A tyrosine stands near the start of a short helix in the target, a transcriptional repressor from Alphaproteobacteria, offering a broad aromatic face and a polar hydroxyl tip. Around it lie a second helix bearing two prolines and another tyrosine, and a polar turn leading into a strand. The binder is a 74-residue miniprotein.

Target sequence: MTSLTKNQEMVLGALSHAKAPMSAYAILDELRGEGFRAPPQVYRALEKLVAGGLVHRLESLNAFVACSHEDCHDTGLIAFAICEQCGLVSEFSDQAVSTRLTHWITDHQFTNTKTTIEIRGDCGTCSAA

Starting binder sequence: DLLARARAVLRRYAPRAPPSKPINDALNYLMLLEAPDEDYSAEERREFRRRLREAVREVEAEERRADRRARRRQ

Modelled complex:
């Protein structure tokens, strides 16, 4: 990964600071005071950040989160648990799940280009309330 | 007018809705249609309108389902 542009740094910063996923609209709105004025600036930055693995798109919400891995190392399938009440997103991976899916793909001679795992429900805090 | 319809349903429902793709889509396409003309071609704006209309219909359907559920809890 080469260095990020200023726009990419600002978008990643907004997402890293957020407590919940942000849509492109929310990102643009947050960054208007930093010189962002047009949607293409946000979409171009997001495209690069997603391609670089620093940001994940949540397909079920059409929203984005910053990657939360402890090291910059991603060797497994990433899954997301999304709280339907507060928007909290928990990012996790599980080798057993990854292995099981890989076996199915191989056994059926499927050419895999993308896998998305998103779980919808209530987080522990919202469930206890 | 589609934009007015979008603004109305988003103002009415979005603050009380759970996170939802149709709401985020509607917000995003409304933003794209309100951007300066120089950013997008006429063809792109026609596509954004189509997608906004679809998203607005979905948001309105979500609102109706939520209202029906609220009435059943009486």
């Amino acid at each position: 990964m080469t260095s990020l542009t200023k726009n990419q740094e600002m978008v990643l910063g907004a997402l890293s600071h957020a407590k919940a996923p942000m849509s492109a609209y929310a990102i643009l709105d947050e960054l208007r005071g930093e010189g962002f004025r047009a949607p293409p600036q946000v979409y171009r930055a997001l495209e690069k950040l997603v391609a670089g693995g620093l940001v994940h798109r949540l397909e079920s919400l059409n929203a984005f989160v910053a990657c939360s891995h402890e090291d910059c190392h991603d060797t497994g399938l990433i899954a997301f648990a999304i709280c339907e009440q507060c928007g909290l997103v928990s990012e996790f991976s599980d080798q057993a799940v990854s292995t099981r899916l890989t076996h199915w793909i191989t056994d059926h001679q499927f050419t895999n280009t993308k896998t998305t795992i998103e779980i919808r429900g209530d987080c522990g805090t919202c469930s206890a309330a | 007018d589609l934009l007015a319809r979008a603004r109305a349903v988003l103002r009415r429902y979005a603050p009380r809705a759970p996170p939802s793709k149709p709401i985020n889509d509607a917000l995003n396409y409304l933003m794209l249609l309100e951007a300066p003309d120089e950013d997008y071609s006429a063809e792109e704006r026609r596509e954004f309108r189509r997608r906004l209309r679809e998203a607005v219909r979905e948001v309105e359907a979500e609102e109706r389902r939520a209202d029906r559920r609220a009435r059943r809890r009486q």

All structures and binding effects described here are computed, and none has been measured. Each candidate is made from the running best and compared with it. The starting design holds that place first, although modelling cannot settle how it sits on the target.

## Candidate 1: M31→W

M31→W, in the binder's second helix, is predicted to diminish binding. A slender, flexible methionine gives way to a large, rigid indole, which needs more room and adapts less to its surroundings. Neither design docks reliably, so no particular clash can be blamed.

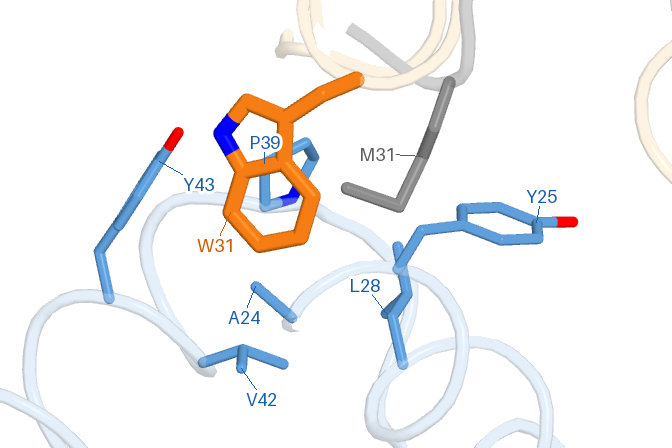
M31→W near target A24, Y25, L28, P39 and Y43, with the old side chain in gray, the new one in orange and target residues in blue. Dashes in these pictures mark polar contacts in a single prediction; only those that persist from model to model count as bonds in the text.

## Candidate 2: K21→H

With K21→H, in the same helix, predicted binding falls. Histidine is shorter than lysine and mostly uncharged at neutral pH. Lost reach or lost charge could matter, but there are no dependable contacts to decide between them.

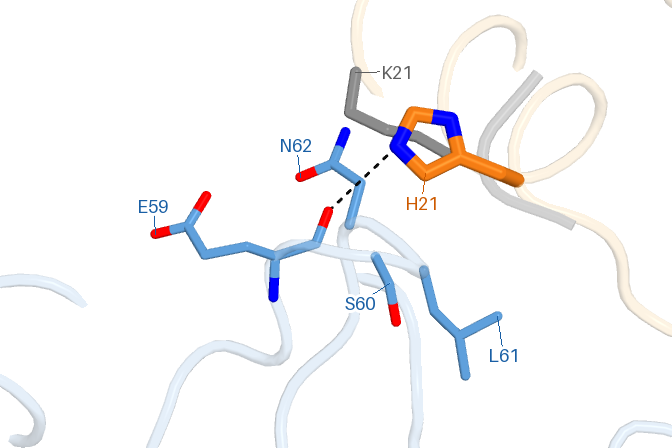
K21→H beside target E59, S60, L61 and N62.

## Candidate 3: L27→M and M31→F

Together, L27→M and M31→F are predicted to diminish binding. These positions are one turn apart on the second helix, and both stay hydrophobic, the first becoming more flexible and the second aromatic. The pose remains uncertain, and the loss cannot be assigned to either mutation.

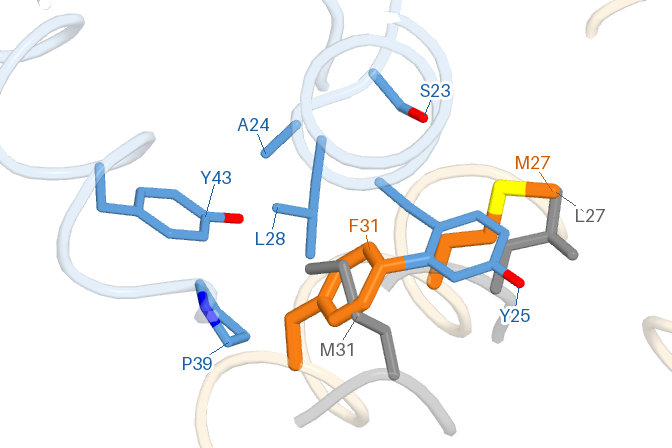
L27→M and M31→F near target S23, A24, Y25, L28, P39 and Y43.

## Candidate 4: L27→I

L27→I lowers predicted binding. Isoleucine is the same size as leucine but branches next to the backbone, which tends to suit a helix less well. That is only a possible cause, as the binder still has no settled placement.

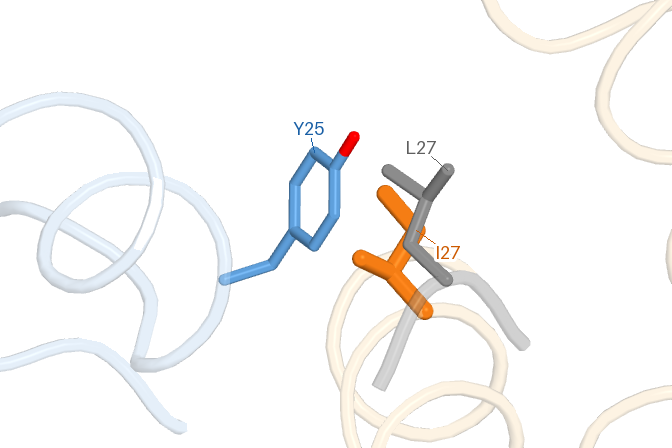
L27→I beside target Y25.

## Candidate 5: K21→D

The charge reversal K21→D is predicted to diminish binding. Like histidine, aspartate shortens the side chain and gives up the positive charge. The two results suggest that one of these properties is useful, though no reliable structure shows why.

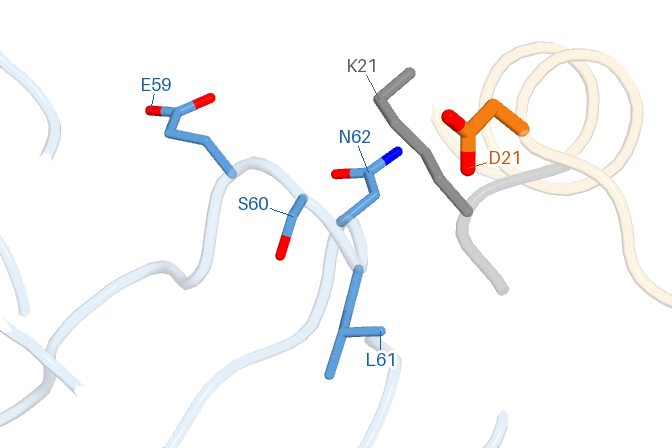
K21→D beside target E59, S60, L61 and N62.

## Candidate 6: P19→E

P19→E leaves predicted binding about the same. In the loop before the binder's second helix, a rigid proline becomes a flexible acid. With both versions lacking a clear pose, this says little about what the position would need in a well-formed interface.

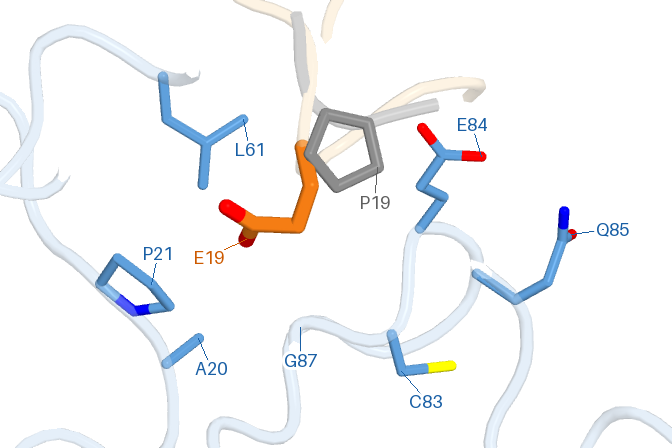
P19→E near target P21, L61, E84, Q85 and G87.

## Candidate 7: K21→R

K21→R makes no appreciable difference to predicted binding. Arginine keeps the length and positive charge that histidine and aspartate lack, so a long, basic side chain seems to suit this position. The inference rests on chemistry alone, since docking is still unresolved.

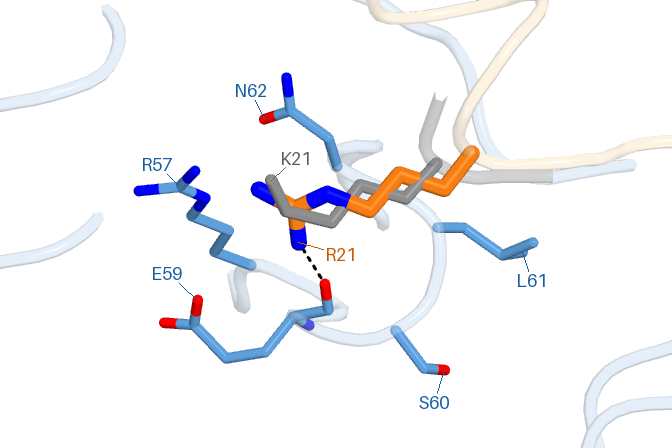
K21→R near target R57, E59, S60, L61 and N62.

## Candidate 8: N24→S

Binding is predicted to diminish with N24→S, in the binder's second helix. Serine can still form hydrogen bonds, but its hydroxyl reaches less far than asparagine's amide and has a different geometry. No partner on the target can be identified with confidence.

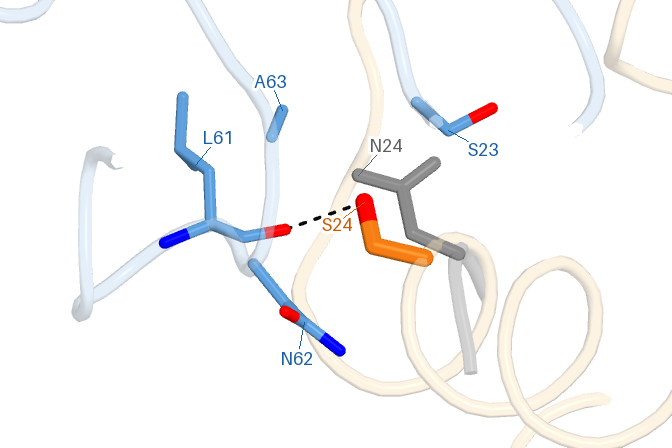
N24→S near target S23, L61, N62 and A63.

## Candidate 9: L27→K

L27→K is predicted to diminish binding. A compact hydrophobic group becomes a long chain with a charged end, which is costly to shield from water. The uncertain models cannot show whether that cost is responsible.

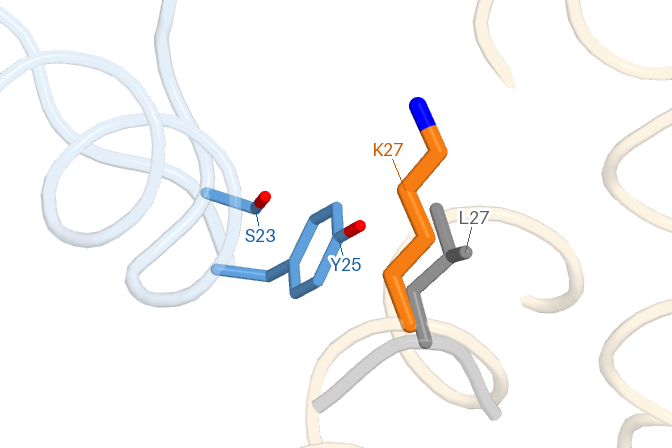
L27→K near target S23 and Y25.

## Candidate 10: N24→A

Predicted binding also drops with N24→A. Alanine generally favors a helix more than asparagine does, but its side chain makes no hydrogen bonds. Taken with the serine result, this suggests that the amide itself is useful, although the pose remains undefined.

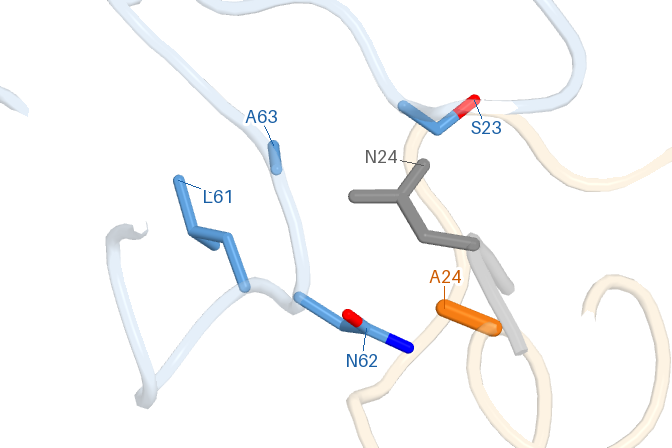
N24→A near target S23, L61, N62 and A63.

## Candidate 11: N28→D

N28→D, in the binder's second helix, is predicted to boost binding. Where the asparagine version has no reliable placement, this one docks convincingly, with D28 hydrogen-bonding to the backbone of target Y25 and to target N62.

Shape barely changes, but a neutral amide becomes a charged group with two accepting oxygens. Target Y25 lies in the first turn of a helix, where backbone NH groups lack their usual partners and a negative charge is often welcome. The carboxylate probably exploits this while also linking to the neighboring strand.

Other contacts can now be read. Binder P19 rests against target L61 and G87, and binder K21 lies along target S60, L61 and N62. Binder D25 hydrogen-bonds to target N62, and binder L27 touches target Y25. This candidate becomes the running best, carrying D28 forward.

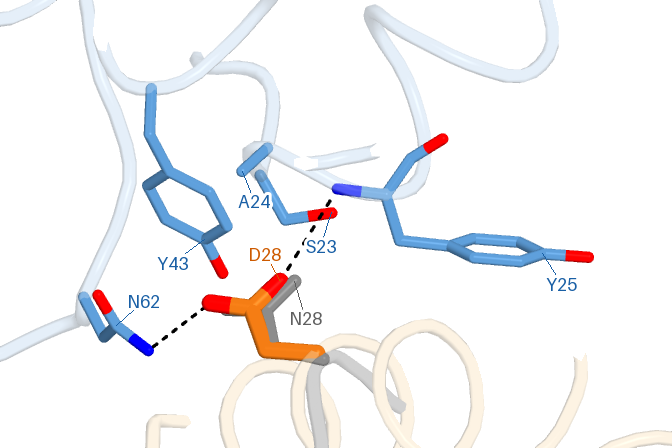
N28→D among target S23, A24, Y25, Y43 and N62.

## Candidate 12: P19→Q and L27→I

The pair P19→Q and L27→I is predicted to diminish binding. Beforehand, the loop proline sits on target L61 and G87 and the helical leucine on target Y25; afterward, the binder has no dependable pose. Isoleucine is also unfavorable alone in the starting design, so it may account for the loss, but a cost from loosening the loop with glutamine cannot be excluded.

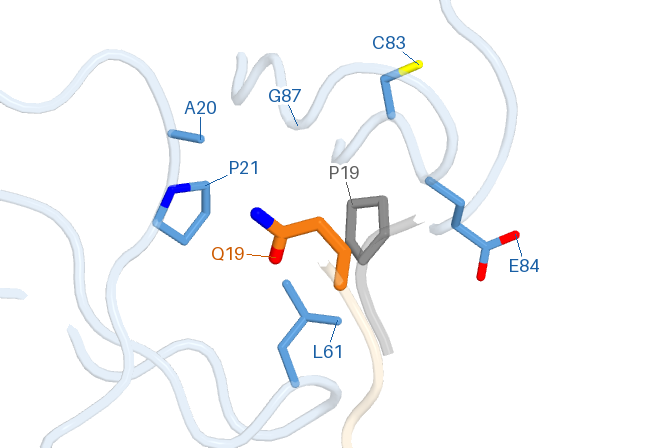
P19→Q, one of the two mutations, near target P21, L61, E84 and G87.

## Candidate 13: D25→P

D25→P is predicted to diminish binding sharply. The binder's aspartate hydrogen-bonds to target N62, whereas the proline version cannot be placed with confidence. Proline removes the carboxylate and also lacks the backbone NH that a helix normally uses. It may therefore both break a bond to the target and distort the segment that presents D28.

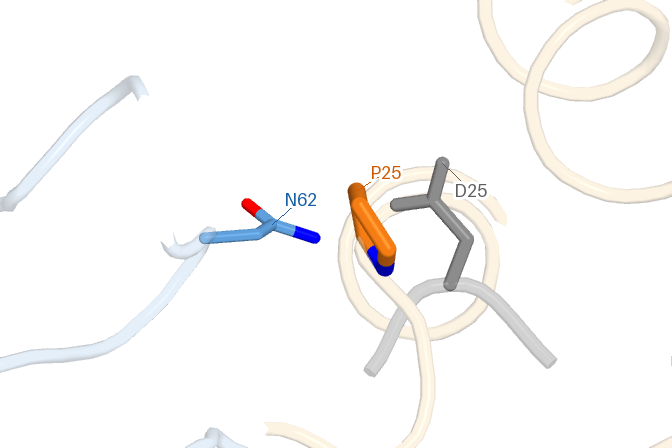
D25→P beside target N62.

## Candidate 14: K21→S

A large fall in predicted binding follows K21→S. The lysine lies across target S60, L61 and N62, and with serine the docking becomes uncertain. Serine is probably too short to cover that turn. Histidine and aspartate also do poorly here while arginine is tolerated, which fits a need for length, perhaps with positive charge, although no salt bridge is seen.

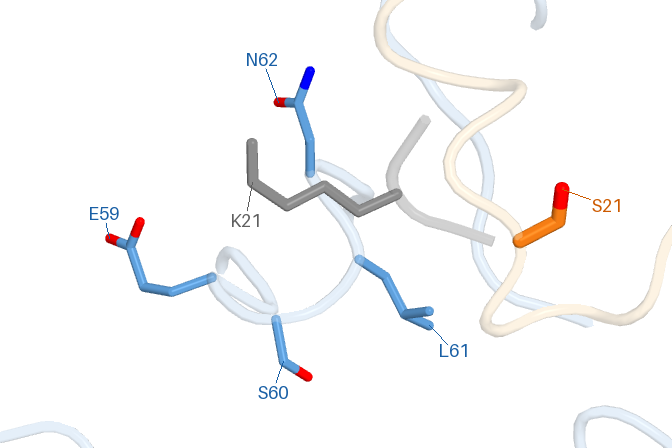
K21→S laid onto the earlier design's pose, beside target E59, S60, L61 and N62.

## Candidate 15: L32→M and D39→V

L32→M and D39→V together are predicted to boost binding greatly. In the binder's second helix, L32 touches target P39 and Y43, and its replacement M32 rests on Y43. In the following loop, binder D39 only grazes target P40, while V39 sits against it.

A proline ring offers a nonpolar surface, which plausibly suits valine better than a water-loving carboxylate. Methionine's flexibility may also help it fit the tyrosine ring. Neither mutation is tested alone, so the gain belongs to the pair, and both pass into the new running best.

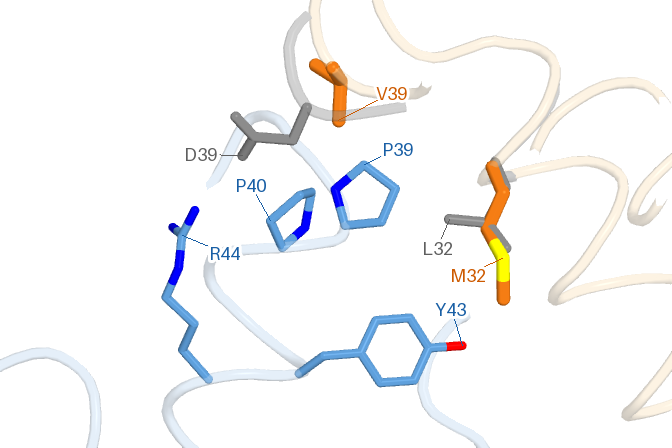
L32→M and D39→V near target P39, P40, Y43 and R44.

## Candidate 16: L27→H

L27→H is predicted to boost binding. The binder residue contacts target Y25 both before and after, so the contacts alone do not explain the gain. A flat, polar imidazole may meet the tyrosine ring better than leucine does, while tolerating water along its edge. That would fit the earlier losses with isoleucine and lysine, and with methionine as part of a pair, since none offers a ring. H27 joins the running best.

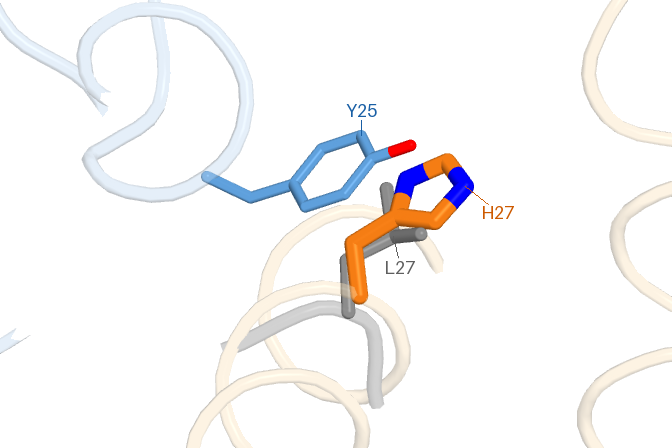
L27→H beside target Y25.

## Candidate 17: P19→V and A35→L

With P19→V and A35→L, in the loops on either side of the binder's second helix, predicted binding diminishes steeply. Binder P19 touches target G87, whereas V19 meets target E84. Binder A35 just brushes target P39, whereas the larger L35 lies against target P40.

The changes spread further. Binder P15 gains a contact with target A26, but binder D28 loses its hydrogen bond to the backbone of target Y25. Binder M31 parts from target L28, and binder V39 from target P40. Leucine may displace the valine, or removing proline may reshape the earlier loop. Either way, the binder appears to shift, trading central contacts for peripheral ones, and neither mutation can be singled out.

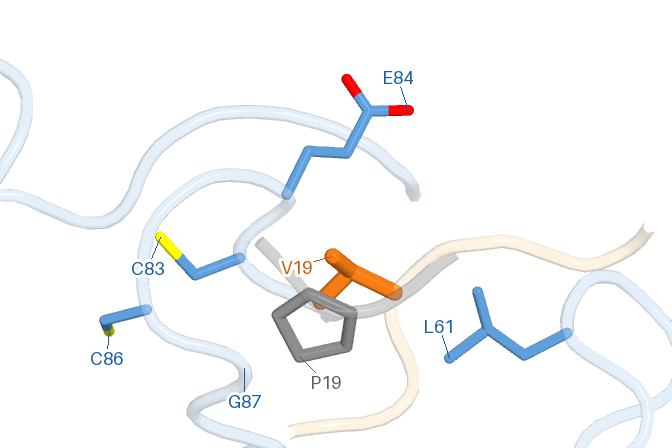
P19→V, one of the two mutations, near target L61, C83, E84, C86 and G87.

## What the target asks of a binder

The best design overall is candidate 16, which carries L27→H, N28→D, L32→M and D39→V. It has a confidently modelled interface and is predicted to bind far better than the starting design.

Final binder sequence: DLLARARAVLRRYAPRAPPSKPINDAHDYLMMLEAPDEVYSAEERREFRRRLREAVREVEAEERRADRRARRRQ

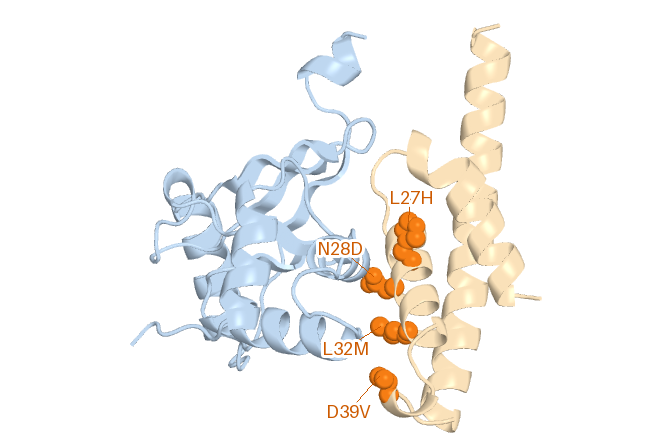
The final complex, with the target in pale blue, the binder in pale orange and side chains that differ from the start as orange spheres.

The predictions favor a helix with a precise polar center. Binder position 28 calls for aspartate, which in the final model hydrogen-bonds to the backbone of target Y25 and to target Y43 and N62. Binder D25 adds another bond to target N62. Binder N24 touches target S23 and bonds to the backbone of target L61, which may explain why serine and alanine serve less well. Binder position 21 favors a long, basic side chain along target S60, L61 and N62, and position 27 favors histidine against target Y25.

Beyond this center, the models favor adaptable nonpolar groups. Binder M31 fits among target A24, Y25, L28, P39 and Y43, and binder M32 covers target P39 and Y43 in the final complex. From the loops, binder V39 and Y40 rest on target P40, and binder P19 on target G87.

On the binder, the predictions argue against shorter residues at 21 and 24, proline at 25, isoleucine or lysine at 27, and tryptophan at 31. Phenylalanine at 31, glutamine or valine at 19, and leucine at 35 are suspect only as members of unfavorable pairs. Added hydrophobic bulk appears worthwhile only where it leaves the central hydrogen bonds and packing in place.